Editing a minibinder against a phasin domain-containing protein

The target is a phasin domain-containing protein from asterids, possibly a single domain of it.

Target sequence: MKKRSTRKSSAAANLASPLPTIQTQACQQVVDEAEKEYKKMSERISESREAMKASFAEFIAEAQASASRVCKTSIPELSQSFEKAIDVLQNRYGISSASK

Starting binder sequence: MSEEEKIKEIEKELVAEFISEVLPLIPKYIGVAKAMKKAKEEGDDETFEKLSKQADEILKTMQKLHDKLDEKLEKLEN

Predicted structure:
Amino acid sequence: MKKRSTRKSSAAANLASPLPTIQTQACQQVVDEAEKEYKKMSERISESREAMKASFAEFIAEAQASASRVCKTSIPELSQSFEKAIDVLQNRYGISSASK
Amino acid sequence: MSEEEKIKEIEKELVAEFISEVLPLIPKYIGVAKAMKKAKEEGDDETFEKLSKQADEILKTMQKLHDKLDEKLEKLEN
């Protein structure tokens, strides 16, 4: 049958080897899904790092402006900015605000 | 616990550590800012300058804590 074939053999040999069994296909699917999940997680962590860098740079810039200009910003507004920045992180990661 | 849940838990612990280290710096910074306003209102330039340096030190410490967190998250990203 081969012929004879490469068809079959292309099949077979299309496989250049036998087709994976259903058991092997299930294991490969689990591996493939795990790899996808790790990639998604890596991308999520990278995006979170970039968002935190941007938020923290803004937070530092606001604090520096307040200190260097003898507080055109009211002290309550500055305190609120700090609390907001912390709150965003706590909400993003599901961290208890009891430490507040 | 799945592998994803373990990673998220580690990430949460790292962020919680960062928050616990930054939280006590916030009232210190606010206190310095209040004293800077008072020094400026009183025309006490020497005190104002000293307090400005203290504020900068607190911000530098906050920056170091953020950089430490970012380094730990970078390792987790891999």
């Amino acid at each position: 049958m081969k012929k004879r074939s490469t068809r079959k053999s292309s099949a077979a040999a299309n496989l250049a080897s036998p087709l994976p069994t259903i058991q092997t296909q299930a294991c490969q699917q689990v591996v493939d899904e795990a790899e996808k999940e790790y990639k998604k997680m890596s991308e999520r962590i990278s995006e979170s790092r970039e968002a935190m860098k941007a938020s923290f740079a803004e937070f530092i810039a606001e604090a520096q402006a307040s200190a260097s200009r003898v507080c055109k910003t009211s002290i309550p507004e500055l305190s609120q900015s700090f609390e907001k920045a912390i709150d965003v992180l706590q909400n993003r990661y599901g961290i208890s605000s009891a430490s507040k | 616990m799945s592998e994803e849940e373990k990673i998220k838990e580690i990430e949460k612990e790292l962020v919680a550590e960062f928050i616990s280290e930054v939280l006590p710096l916030i009232p210190k910074y606010i206190g310095v800012a209040k004293a800077m306003k008072k020094a400026k209102e009183e025309g006490d330039d020497e005190t104002f300058e000293k307090l400005s340096k203290q504020a900068d030190e607190i911000l530098k410490t906050m920056q170091k804590l953020h950089d430490k967190l970012d380094e730990k998250l970078e390792k987790l990203e891999n």

All structures and binding effects described here are computed predictions, not measurements.

The first design combines Y29F, Q63N and D70H. In this variant, interaction with the target is predicted to be disfavoured relative to the start. On the binder's first helix, Tyr29 hydrogen-bonds to the backbone of target Ala63 and rests against Ala63, Leu78 and Phe82. On its second helix, Gln63 meets target Phe56, and Asp70 forms salt bridges with target Arg49 and Lys53. Phenylalanine lacks the hydroxyl and histidine lacks the negative charge, so lost polar contacts are a plausible cause, but the variant cannot be placed reliably and no edit is isolated. The start remains the running best.

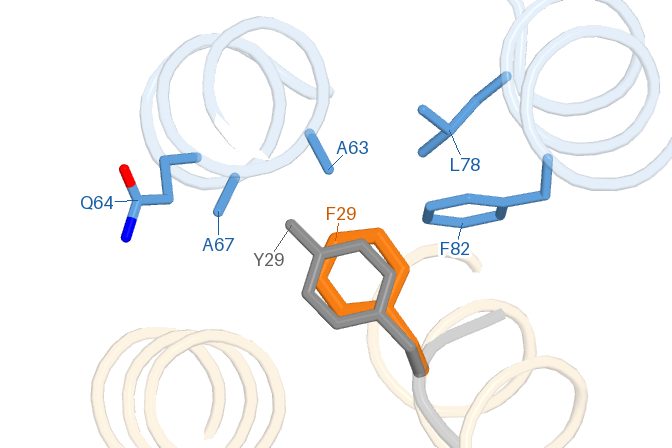
Y29F near target Ala63, Gln64, Ala67, Leu78 and Phe82, with the old side chain gray, the new one orange and target residues blue. Each close-up shows one of several predicted models, with close polar atoms joined by dashes; a bond that most other predictions lack is treated as absent in the text.

Under V22E, I30A and E74R, predicted binding is worse. In the running best, binder Val22 grazes target Ile86, binder Ile30 lies against target Leu78, Ser79 and Phe82, and binder Glu74 touches target Arg49. The new contacts are uncertain. Alanine may leave a hydrophobic patch uncovered, or glutamate may sit poorly beside target Ile86, and the arginine's share is unknown. None of the edits is kept.

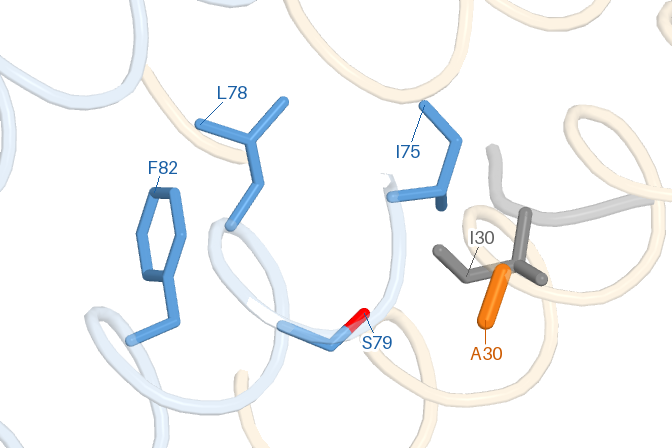
I30A beside target Ile75, Leu78, Ser79 and Phe82.

For the K37M variant, computed affinity relative to the running best stays about level. Binder Lys37, on the first helix, leans on target Cys71. Methionine could supply a similar length of nonpolar chain, although its placement is too uncertain to confirm this. Lysine stays.

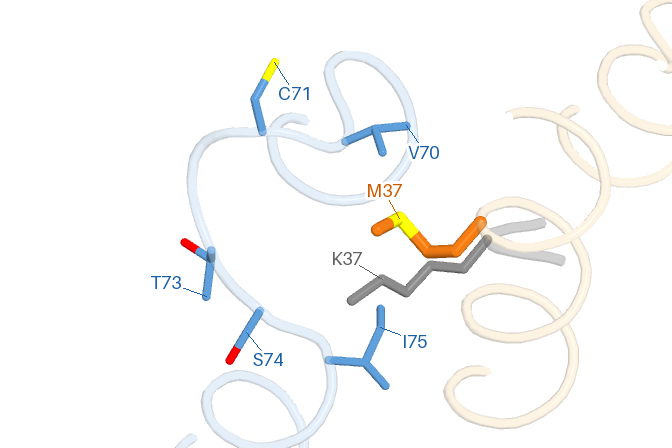
K37M with target Val70, Cys71, Thr73, Ser74 and Ile75.

Here is what F18V, K34S and D70E do to this binder: they lower its predicted affinity. Beforehand, binder Phe18 contacts target Leu89, binder Lys34 contacts target Ile75, and binder Asp70 pairs with target Arg49 and Lys53. Two side chains shorten, while the acid keeps its charge and grows longer. Reduced packing or a misplaced carboxylate could account for the loss, but there is no dependable model of the complex to decide between them. The edits are dropped.

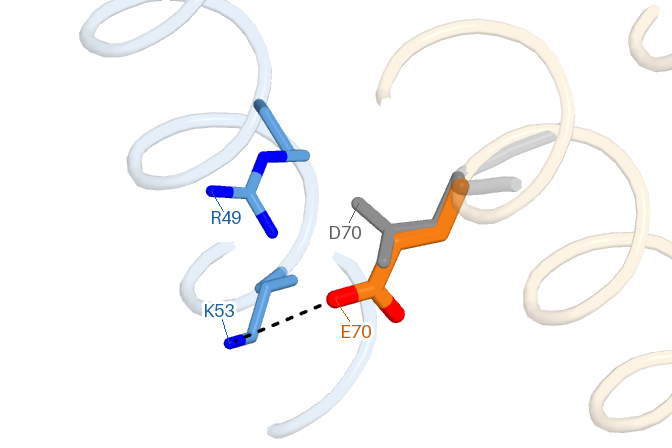
D70E next to target Arg49 and Lys53.

Next is K34E alone. Predicted verdict: neutral. Binder residue 34, on the first helix, rests on target Ile75 both as lysine and as glutamate. Tolerance of a reversed charge suggests that this contact uses the side chain's hydrocarbon stem more than its tip. The running best is unchanged.

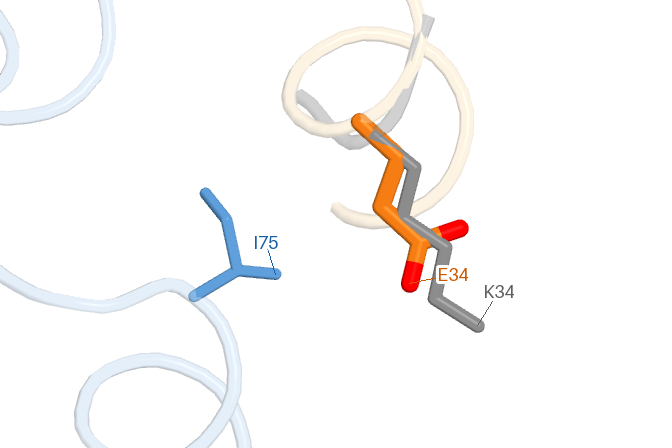
K34E beside target Ile75.

Introduced into this binder, I19W is a setback for modelled binding. Binder Ile19, on the first helix, only brushes target Ile86, Leu89, Gln90 and Ile95. Such light contact need not mean there is room for an indole ring. Crowding is one possible reading, though the variant has no trustworthy bound arrangement. Isoleucine stays.

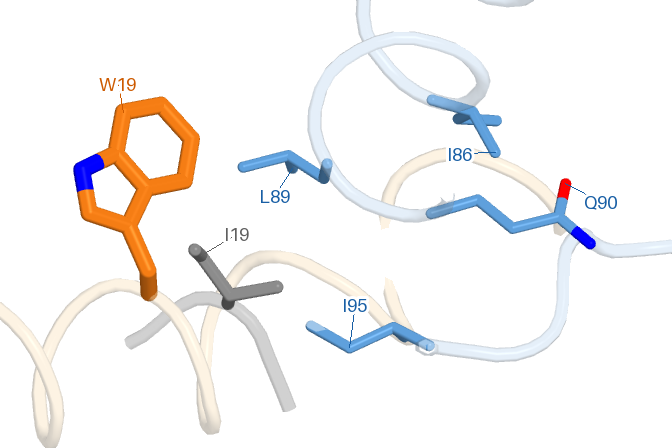
I19W among target Ile86, Leu89, Gln90 and Ile95.

With the F18K variant, interaction with the target is expected to be disfavoured. The ring of binder Phe18 projects from the first helix onto target Leu89. Where the lysine settles is unclear, but putting a charge against a hydrophobic surface probably costs both packing and hydration. The edit is not carried forward.

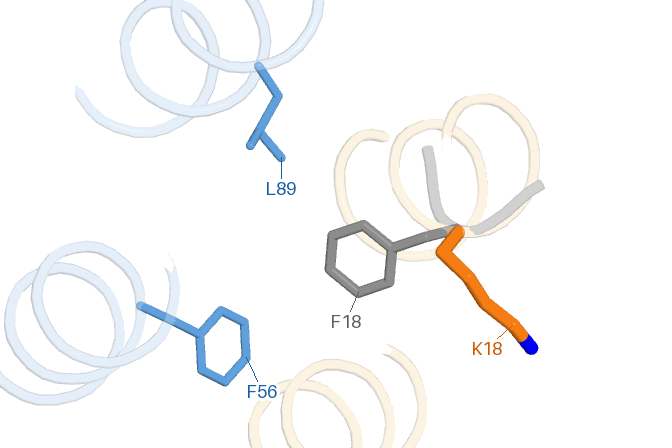
F18K, laid onto the earlier design's pose, with target Phe56 and Leu89.

Under A16M, predicted binding is essentially unaffected. Binder residue 16, on the first helix, touches target Ile95 with either side chain, so the extra length finds no new partner. Elsewhere, target Tyr38 loses its contact with binder Glu3 and gains a hydrogen bond from the backbone of binder Asn78. Alanine is retained.

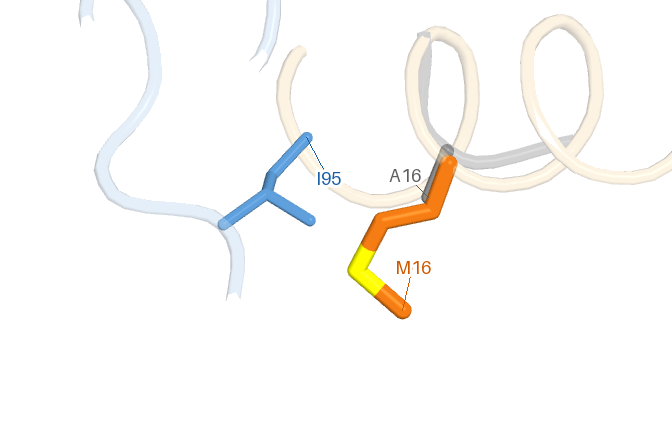
A16M next to target Ile95.

For the K40A variant, computed affinity relative to the running best falls. Binder Lys40, late in the first helix, has no persistent contact with the target, and the alanine variant cannot be positioned with confidence. The contacts do not explain this loss. Lysine stays.

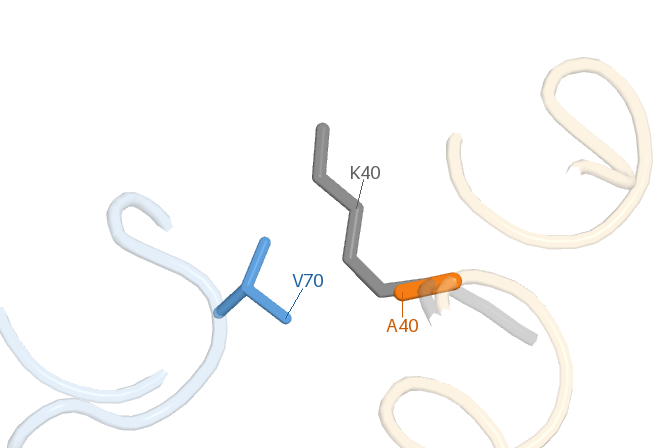
K40A, superimposed on the earlier design's pose, near target Val70.

Here is what F18M, A33V and K40R do together: they leave predicted affinity about the same. Binder Met18 only skims target Leu89, where phenylalanine makes fuller contact. Binder Ala33 just reaches target Ile75 and Leu78, whereas valine sits against Ile75, and binder Arg40 lightly touches target Cys71. Elsewhere, binder Lys37 gains target Val70, and binder His66 and Leu69 gain target Met52, while binder Ile26, Ile30 and Gln63 lose target Ile86, Leu78 and Phe56, respectively. These gains and losses may cancel. The start is still the running best.

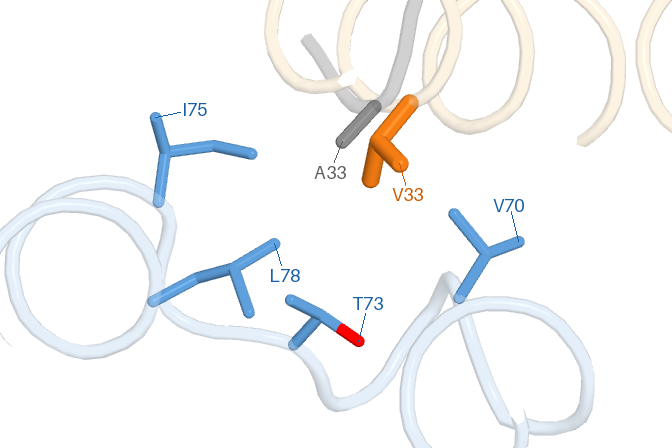
A33V with target Val70, Thr73, Ile75 and Leu78.

Next is A33L alone. Predicted verdict: a large gain. Where alanine on the binder's first helix scarcely reaches target Ile75 and Leu78, leucine nestles against target Ala67, Val70 and Ile75. It seems to fill a hydrophobic hollow that the shorter valine reaches only in part. The surrounding interface also adjusts: binder Val15, Ile26 and Lys37 pick up target Leu89, Phe59 and Val70, respectively, while binder Glu3, Tyr29 and Met36 give up target Tyr38, Leu78 and Ala67. This design becomes the running best.

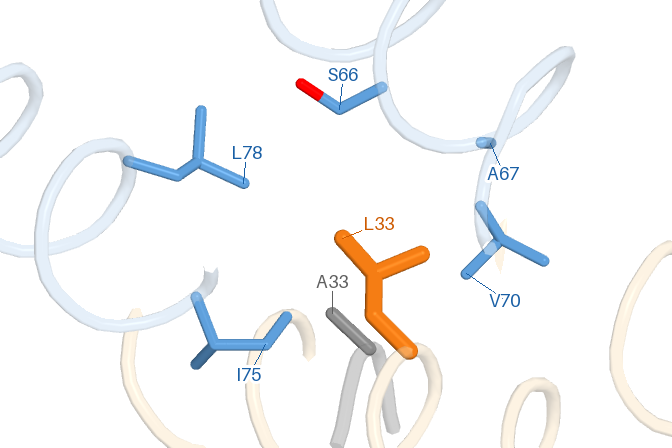
A33L among target Ser66, Ala67, Val70, Ile75 and Leu78.

Introduced into the binder carrying A33L, E74K is an improvement for predicted binding. Binder residue 74, on the second helix, lies against target Arg49 before and after, and the original glutamate makes no salt bridge there that could be lost. The one new contact brings binder Lys8 close to the like charge of target Arg44. Neither that nor a lysine beside an arginine is obviously favourable, so the contacts leave the gain unexplained. E74K joins A33L in the running best.

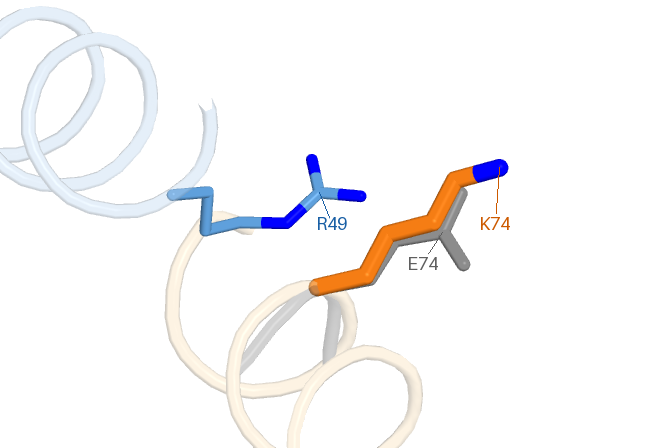
E74K beside target Arg49.

In the variant with V15D, Y29L and H66W, interaction with the target is predicted to be strongly disfavoured. In the running best, binder Val15 sits among target Leu89, Tyr93 and Ile95, binder Tyr29 bonds to the backbone of target Ala63 and touches Phe82, and binder His66 meets target Lys53 and Phe56. No reliable complex emerges for the variant. Aspartate would bring charge into a nonpolar cluster, leucine cannot make the tyrosine's hydrogen bond, and tryptophan may be too bulky. Any of these could contribute, and all are discarded.

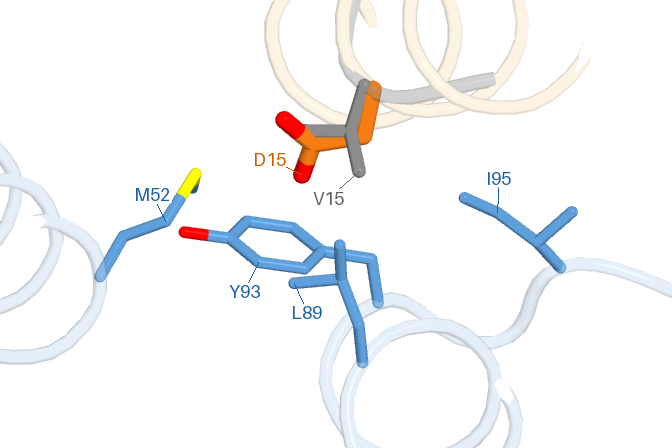
V15D, laid onto the earlier design's pose, with target Met52, Leu89, Tyr93 and Ile95.

Under A16E, I26S and L69V, modelled binding is far worse. Binder Ile26, on the first helix, spans target Phe59, Phe82 and Ile86, but serine keeps only Phe82. Binder residues 16 and 69 still touch target Ile95 and Met52, respectively. Packing also shifts around binder Ile19, Leu23 and Tyr29, and binder Lys12 loses its hydrogen bond to the backbone of target Gly94. A small polar residue in a hydrophobic cluster is a likely contributor, though its effect cannot be separated from the other edits. The running best stands.

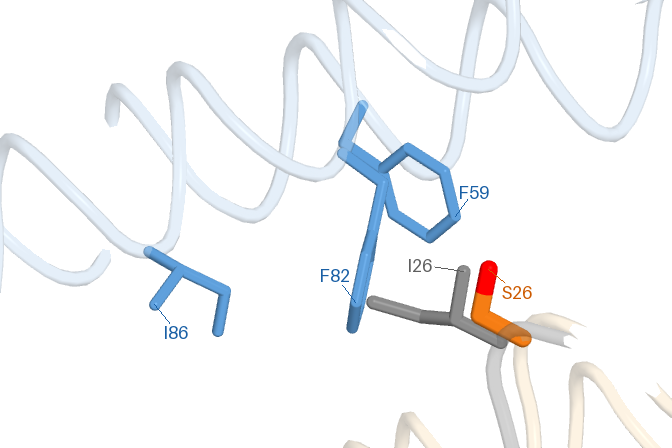
I26S facing target Phe59, Phe82 and Ile86.

For the variant with L73E, L76I and E77D, predicted affinity relative to the running best falls sharply. All three sit at the end of the binder's second helix, where Leu73 rests on target Arg49 and Leu76 grazes target Ile45. Binder Glu77 contacts target Ser42, Ile45 and Ser46, with a backbone hydrogen bond to Ser42 and a salt bridge to Arg49. The new geometry is uncertain. The shorter aspartate may fail to span these partners, and glutamate at binder position 73 may remove useful nonpolar surface. None of the edits is kept.

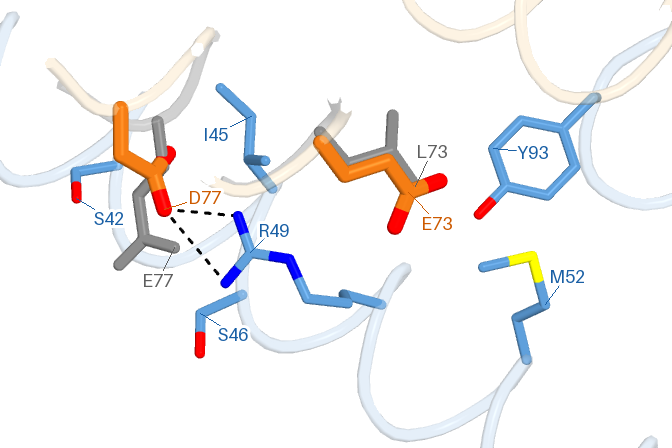
E77D and L73E with target Ser42, Ile45, Ser46, Arg49, Met52 and Tyr93.

Here is what L23K, P27S and H66Y do to this binder: they raise its predicted affinity. On the second helix, binder Tyr66 keeps the histidine's contacts with target Lys53 and Phe56 and adds Met52. On the first, binder Leu23 lies against target Ile86, whereas lysine only brushes Ile86 and Gln90, and binder residue 27 has no lasting target contact in either form. Binder Lys12 gains packing against target Gly94, while binder Asp70 loses its salt bridge to target Lys53. The tyrosine ring may cover the target better, and replacing a proline may steady the helix, but no single edit can take the credit. All three are carried forward.

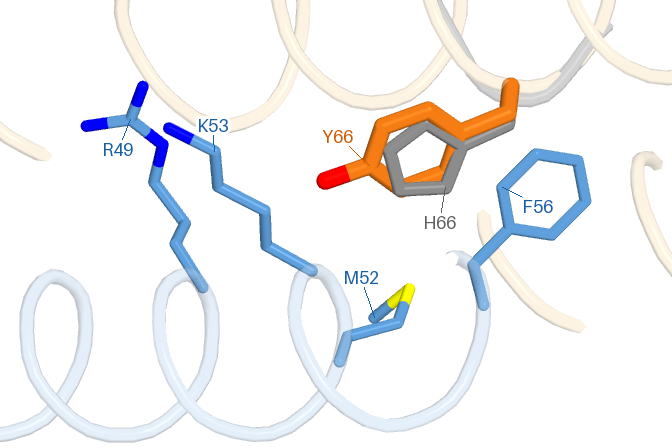
H66Y near target Arg49, Met52, Lys53 and Phe56.

The best design overall carries L23K, P27S, A33L, H66Y and E74K. It is predicted to bind far better than the start, and its interface is modelled with confidence.

Final binder sequence: MSEEEKIKEIEKELVAEFISEVKPLISKYIGVLKAMKKAKEEGDDETFEKLSKQADEILKTMQKLYDKLDEKLKKLEN

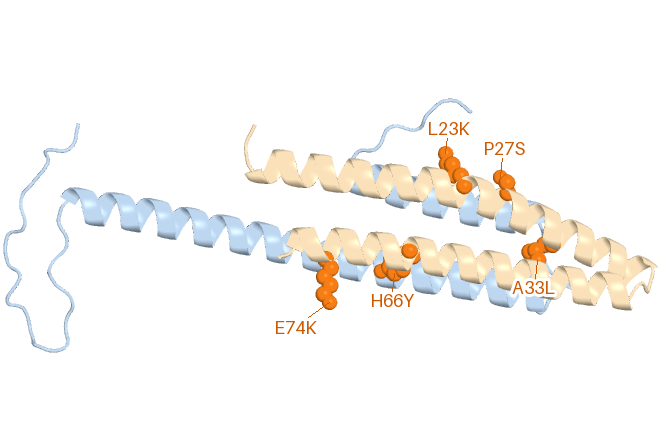
The whole final complex, with the target pale blue, the binder pale orange and the side chains that differ from the start as orange spheres.

Against this target, the predictions favour a long hydrophobic face on the binder's first helix. The clearest preference is for leucine at binder position 33, reaching target Ala67, Val70 and Ile75. Binder position 18 appears to need a sizeable nonpolar side chain near target Phe56 and Leu89, and position 19 does better with isoleucine than tryptophan. Binder Val15, Ile26 and Ile30 extend this face, and Tyr29 adds a hydrogen bond to the target backbone, although the evidence for these four comes from combined edits.

On the binder's second helix, the favoured design places Tyr66 against target Met52, Lys53 and Phe56, a gain seen only together with L23K and P27S. It surrounds target Arg49 with the binder acids Asp70 and Glu77 and the nonpolar Leu73. Lysine is preferred to glutamate at binder position 74 and to alanine at position 40, for reasons the contacts do not reveal, while A16M, K34E and K37M make little predicted difference. The predictions argue against putting charge into the core of the hydrophobic face, shrinking its main side chains, or assuming that any loose contact will benefit from more bulk.